The N-terminal methionine of the target, a putative pterin-4-alpha-carbinolamine dehydratase from Gordonia, offered a hydrophobic side chain at a site otherwise rich in helical glutamates.

Target sequence: MSALPISESEAARSVPGPWQVADGVLVADYTTSNMVKGGEFVARIIDAAEELNHHPDIDLRYSTVHLALLTHSVGALTELDVELAQAISEIATELGLG

Starting nanobody (VHH) sequence: QVKLQQSGGGLVQPGGSLRLSCAASESISRFIQTGWYRQAPGNQRELVATILRSGITAYADSVKGRFTISRDNAKNTVYLQMNNLEPGDTAVYYCNLVEKPGYGENADYWGQGTQVTVSS

Predicted complex (target, then binder):
Amino acid sequence: MSALPISESEAARSVPGPWQVADGVLVADYTTSNMVKGGEFVARIIDAAEELNHHPDIDLRYSTVHLALLTHSVGALTELDVELAQAISEIATELGLG
Amino acid sequence: QVKLQQSGGGLVQPGGSLRLSCAASESISRFIQTGWYRQAPGNQRELVATILRSGITAYADSVKGRFTISRDNAKNTVYLQMNNLEPGDTAVYYCNLVEKPGYGENADYWGQGTQVTVSS
Repeated sequence: MSALPISESEAARSVPGPWQVADGVLVADYTTSNMVKGGEFVARIIDAAEELNHHPDIDLRYSTVHLALLTHSVGALTELDVELAQAISEIATELGLG
Repeated sequence: QVKLQQSGGGLVQPGGSLRLSCAASESISRFIQTGWYRQAPGNQRELVATILRSGITAYADSVKGRFTISRDNAKNTVYLQMNNLEPGDTAVYYCNLVEKPGYGENADYWGQGTQVTVSS
């Protein structure tokens, strides 16, 4: 699946908090309270990533989930990263995470 | 399996406009991505515009502000509106649809190509 690079400023404008661009990577930290809630969040993220055929790096800790998005085949942020970040933001809202 | 029929190309003067169409033989709502590629003689095929199932679009820098991609799910058709055409836009344009069939790998479907020629 091909994708087109977008600027860091365009990516930043296209996503809600807590998403931000750091060193060319679209990142977010979510406070999840405990690992059970974090696991639920990650499971929903995996479902969205599979549906979009685009996947984040996920770091699940006891009370936090750190997410990182980059389109490695392009070596830049693309519309796929924005789409997944928006889908994850919707999941977080549904789960009351932020 | 899915057949794509392209139309709308041709010869145009610089500054002119063309609208390319890509009609699918099946519903396009199931495709995770649709896009337009172009290939000039001696060059590799390049992606110039894409629209995701969600509606998010992206464009190559060379066409930003001049080209607009859209979909009409009711007509199973993807469009590329090309404005302010330049001689450098001369190429064969191909539409592409990408499917994620459940648990399988992605499948790509390609139109037959349509020539766009911008006279110098």

All structures and binding effects described here were computed rather than measured. Numbering is sequential along each chain and follows no antibody scheme. Each candidate was made from, and compared with, the best design so far, called the template.

## Candidate 1: position 106

N to L at position 106 gave a far weaker predicted binder. This CDR3 asparagine had hydrogen-bonded to and packed against target N53, whereas the leucine variant could not be placed reliably. Losing the amide may have removed an anchor that this template needed.

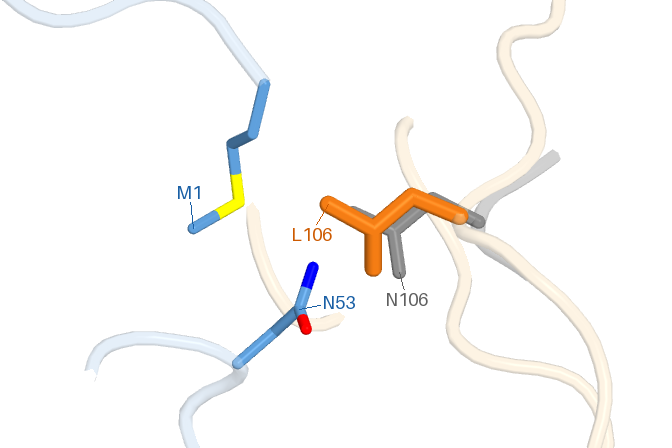
N to L at position 106, overlaid on the earlier pose, with the old side chain gray, the new one orange and target M1 and N53 blue. Here and below, any dashes link polar atoms that lie close in one sampled model; the text follows the consensus of the predictions, so the two can differ.

## Candidate 2: position 57

T to K at position 57 yielded predicted binding about equal to the template's and was not kept. The CDR2 threonine had only grazed target E79, and lysine found no stable partner despite the acidic surface.

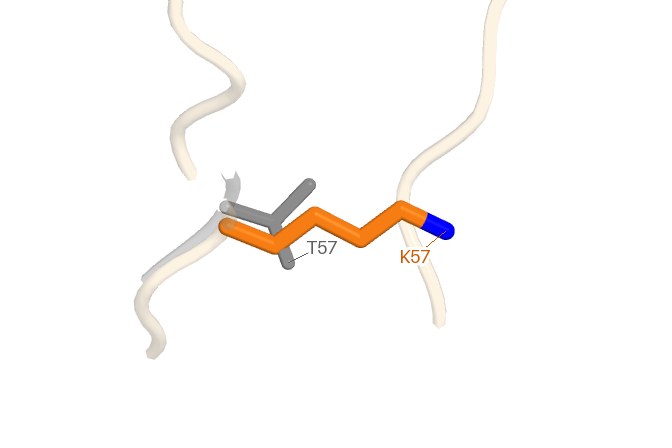
T to K at position 57, with no target residue near enough to draw.

## Candidate 3: position 32

In predicted binding, I to L at position 32 was an improvement, and it entered the template. Both isomers packed against target M1 from CDR1. Elsewhere, binder S54 gained a backbone hydrogen bond to target E83 and binder K100 stopped packing on target N53, suggesting that the change in branching reseated the interface.

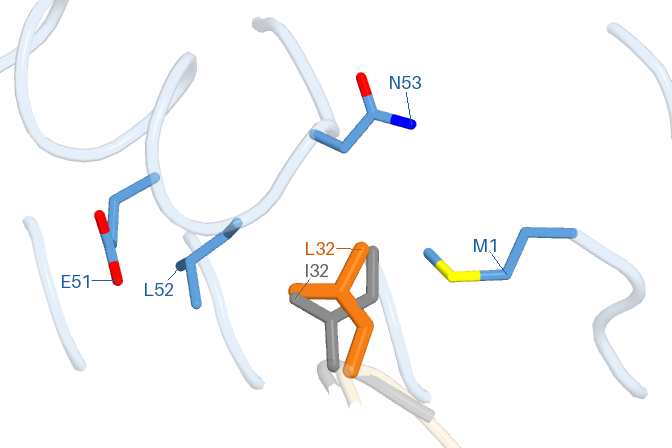
I to L at position 32, with target M1, E51, L52 and N53.

## Candidate 4: position 56

With I to V at position 56, the binder was predicted to underperform the template. The CDR2 isoleucine had covered target V82 and E83, while valine met E79 and V82, and binder S54 also stopped packing against E83. The extra carbon apparently helped cover this helix.

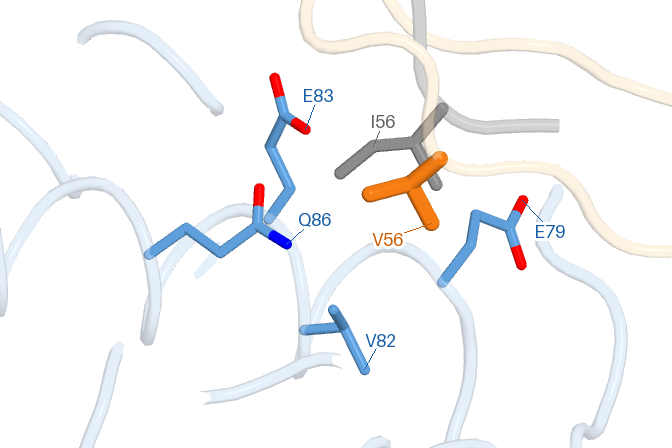
I to V at position 56, with target E79, V82, E83 and Q86.

## Candidate 5: position 52

The computed effect of L to N at position 52 was strongly unfavorable. The CDR2 leucine had rested against target E79, L80 and E83, and asparagine left no dependable pose. Glutamates have nonpolar stems, which together with L80 probably suited a hydrophobic partner.

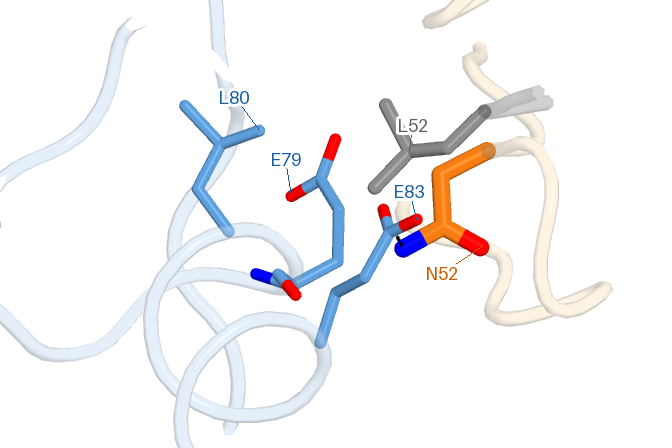
L to N at position 52, with target E79, L80 and E83.

## Candidate 6: position 100

K to M at position 100 sent predicted binding sharply down. The CDR3 lysine had only brushed target E50 and E51, yet methionine left the binding mode uncertain. Such light contact did not explain the loss, although longer-range charge attraction may have mattered.

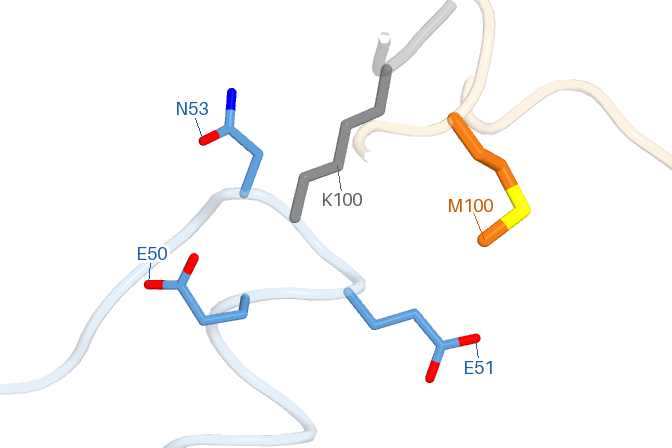
K to M at position 100, with target E50, E51 and N53.

## Candidate 7: position 58

A to M at position 58 made a much weaker binder in the model. The CDR2 alanine had sat against target L4 and E79, and the variant found no convincing placement, probably because methionine needed more room.

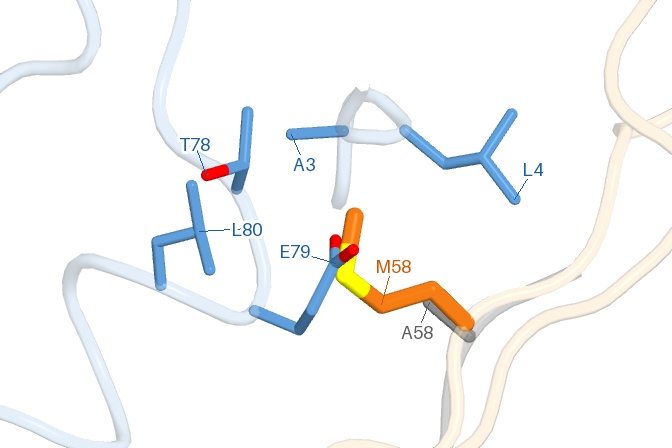
A to M at position 58, overlaid on the earlier pose, with target L4, E79 and neighbors.

## Candidate 8: position 54

S to G at position 54 yielded a looser predicted binder. Glycine kept this CDR2 residue's backbone hydrogen bond to target E83 but lost its side-chain hydrogen bond and packing there. The hydroxyl thus appeared to be a useful partner for the carboxylate.

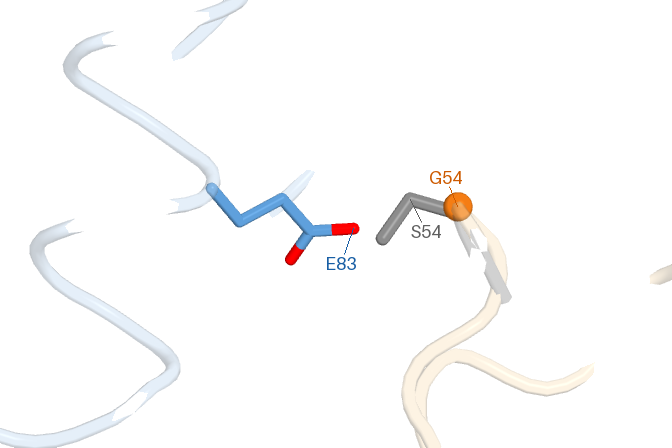
S to G at position 54, with target E83.

## Candidate 9: position 33

Q to D at position 33 was a large step backward in predicted binding. The CDR1 glutamine had packed against target M1 and hydrogen-bonded to the backbone of target S2. Aspartate gave no trustworthy pose, plausibly because it is shorter, lacks a side-chain donor and brought negative charge near target E79.

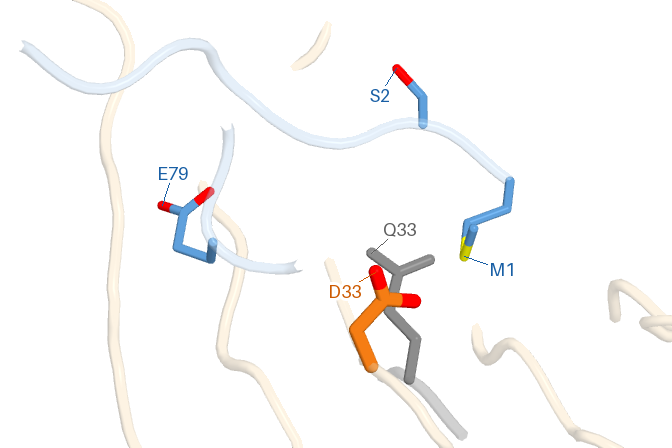
Q to D at position 33, with target M1, S2 and E79.

## Candidate 10: positions 59 and 103

With Y to L at position 59 and Y to V at position 103, the binder was predicted to outbind the template, and both replacements were kept. Before and after, position 59 in CDR2 only skimmed target L4, and position 103 in CDR3 had no persistent contact. The contacts did not explain the gain, and neither replacement could be credited alone.

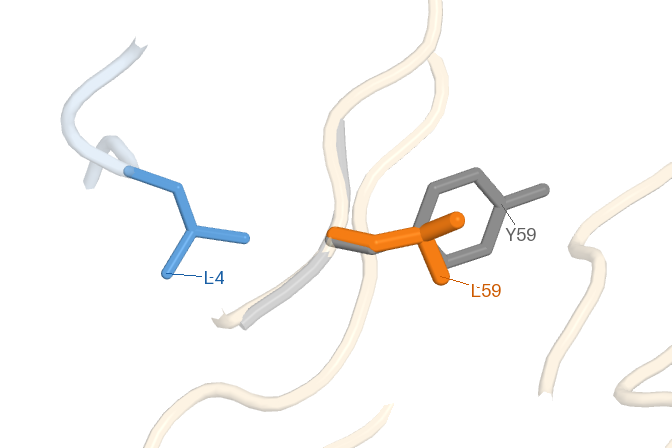
Y to L at position 59, with target L4.

## Candidate 11: position 32

L to K at position 32 had an unfavorable computed effect. Leucine, by then packed against target M1, L52 and N53, gave way to a lysine salt-bridged to target E51. Binder R53 lost its own bridge to E51, and binder Y37 its hydrogen bond to target S2. Lysine seemingly displaced an existing ion pair while sacrificing nonpolar packing.

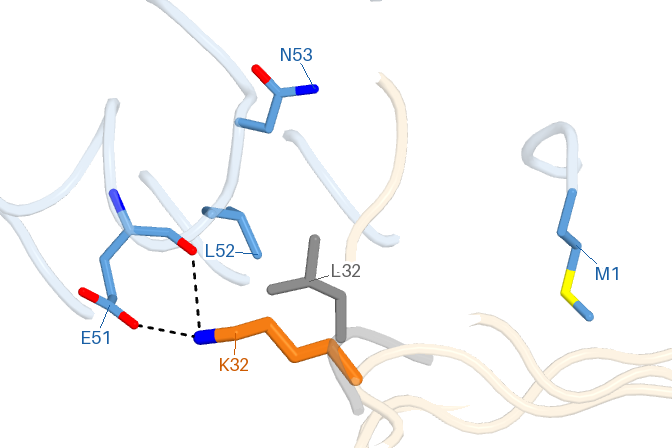
L to K at position 32, with target M1, E51, L52 and N53.

## Candidate 12: position 56

I to R at position 56 lowered predicted binding steeply. Isoleucine's packing against target V82 and E83 gave way to an unresolved pose. Despite the nearby carboxylates, a long charged side chain probably fitted this nonpolar contact poorly.

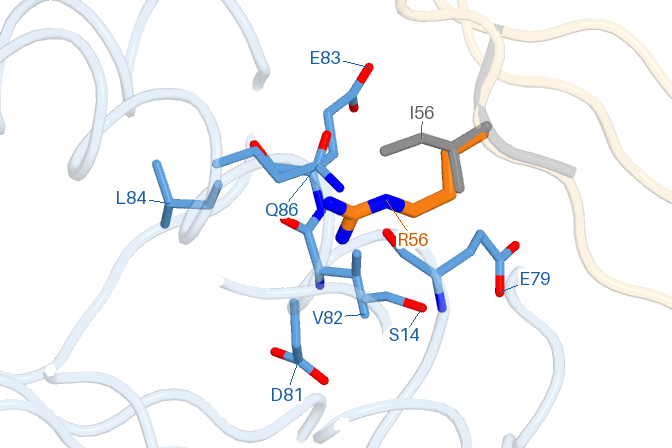
I to R at position 56, overlaid on the earlier pose, with target E79, V82, E83 and neighbors.

## Candidate 13: position 33

Q to L at position 33 produced a far weaker modelled binder. Leucine could not hydrogen-bond to the target S2 backbone and only grazed target M1, S2 and E79. Binder L32 and Y37 also lost their respective contacts with M1 and S2. New contacts at target E79 and N53 apparently could not offset this release of the N-terminus.

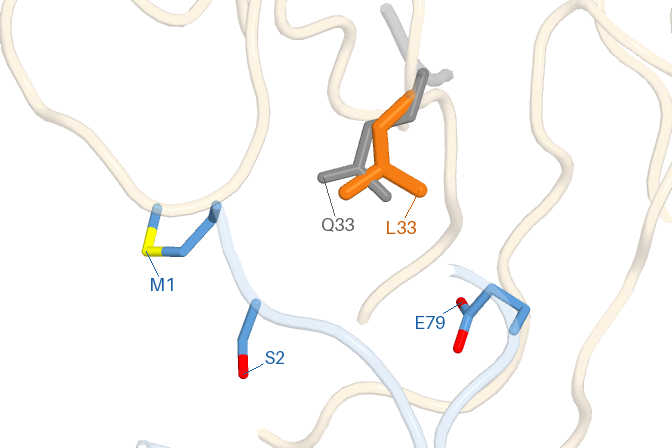
Q to L at position 33, with target M1, S2 and E79.

## Candidate 14: position 52

L to K at position 52 yielded a much looser predicted binder. Where leucine had packed against target E79, L80 and E83, lysine gave no reliable arrangement. As with asparagine, the likely cause was lost hydrophobic fit, which a complementary charge did not restore.

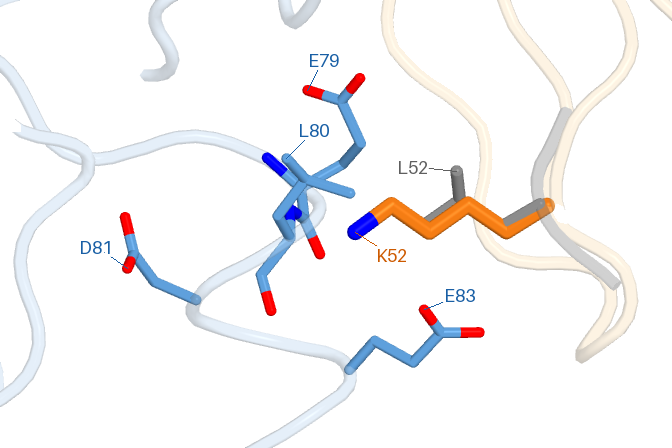
L to K at position 52, overlaid on the earlier pose, with target E79, L80, D81 and E83.

## Candidate 15: positions 33 and 52

Q to I at position 33 with L to M at position 52 was a step backward in predicted binding. Methionine preserved packing against target E79, L80 and E83. Isoleucine still met target M1, but the hydrogen bonds from binder positions 33 and 37 to target S2 disappeared, as did the backbone bond from binder S54 to target E83. The missing amide was a plausible cause, though the replacements were not tested separately.

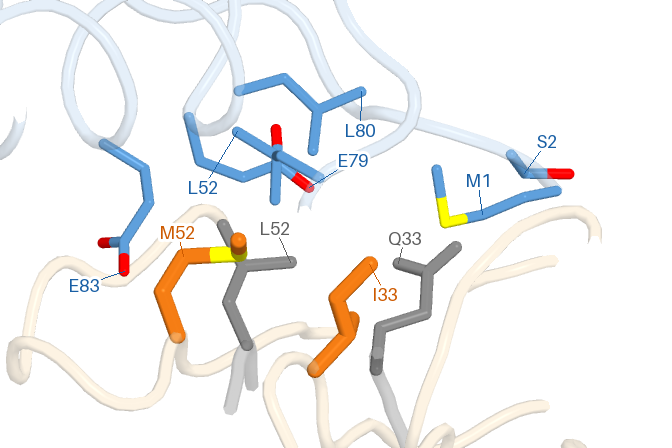
Q to I at position 33 and L to M at position 52, with target M1, S2, L52, E79, L80 and E83.

## Candidate 16: position 58

With A to D at position 58, the binder was expected to fall far short of the template. Alanine's fit against target L4 and E79 was replaced by an uncertain pose. Added bulk probably hurt, as with methionine, perhaps compounded by repulsion from E79.

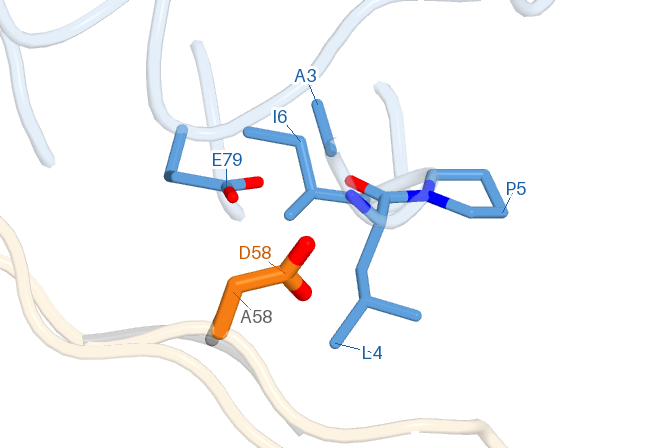
A to D at position 58, overlaid on the earlier pose, with target L4, E79 and neighbors.

## Candidate 17: position 106

The computed effect of N to L at position 106 was favorable on this template, and it was kept. Asparagine no longer held a steady contact, whereas leucine packed against target N53. Binder K100 gained a salt bridge to target E50 and a hydrogen bond to N53, although binder Q33 and P101 lost packing on target M1 and N53, respectively. The reversal from candidate 1 suggested that, after the replacements at positions 32, 59 and 103, leucine no longer cost a hydrogen bond.

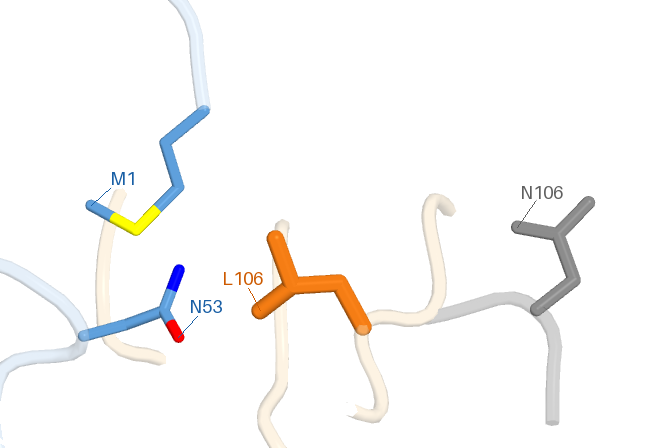
N to L at position 106, with the old binder overlaid on the new pose beside target M1 and N53.

## Candidate 18: position 100

K to P at position 100 brought predicted binding down. Proline kept none of lysine's contacts with target E50 and N53, although binder P101 regained packing on N53. Together with the methionine result, this suggested a preference for positive charge here.

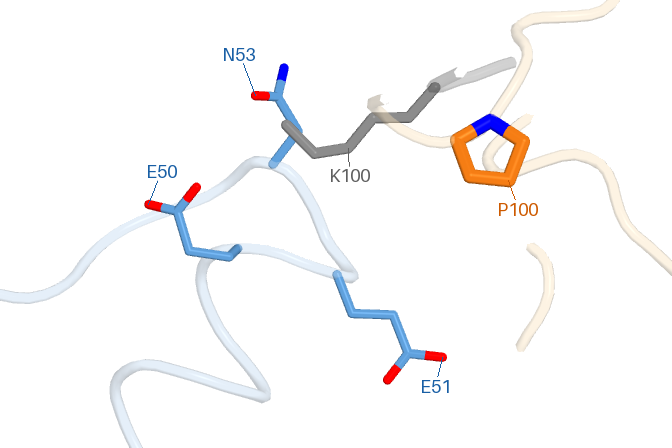
K to P at position 100, with target E50, E51 and N53.

## The final design and the target's preferences

Candidate 17 was the best overall, with a confidently modelled interface and far better predicted binding than the start. It carried I to L at position 32, Y to L at position 59, Y to V at position 103 and N to L at position 106.

Final sequence: QVKLQQSGGGLVQPGGSLRLSCAASESISRFLQTGWYRQAPGNQRELVATILRSGITALADSVKGRFTISRDNAKNTVYLQMNNLEPGDTAVYYCNLVEKPGVGELADYWGQGTQVTVSS

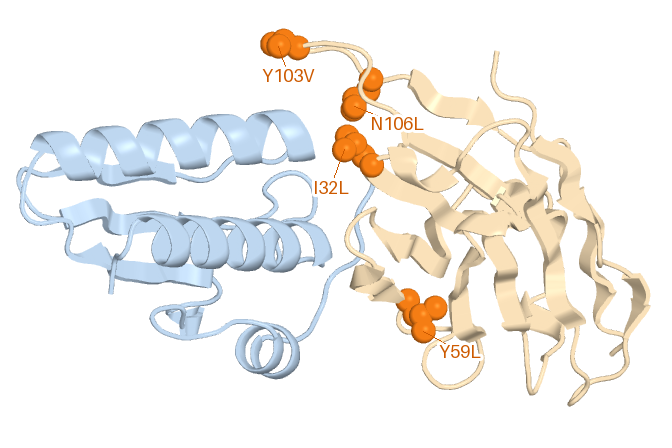
The final complex, with the target pale blue, the binder pale orange and side chains differing from the start as orange spheres.

At the target's N-terminus, the predictions favored binder L32 against M1 and the amide of binder Q33 on the S2 backbone. Binder Y37, L47 and V98 also held this segment but were never varied. Along the target helix from E79 to E83, they favored hydrophobic binder L52 and I56, a hydroxyl at position 54 and a small alanine at 58. Near target E50 and N53, they favored binder K100, with leucine at 106 only once the earlier replacements were present.

The predictions argued against enlarging binder position 58, shortening 54 or 56, or removing the amide at 33 or the charge at 100. Acidic as the site was, they also disfavored trading hydrophobic packing at 32, 52 or 56 for positive charge.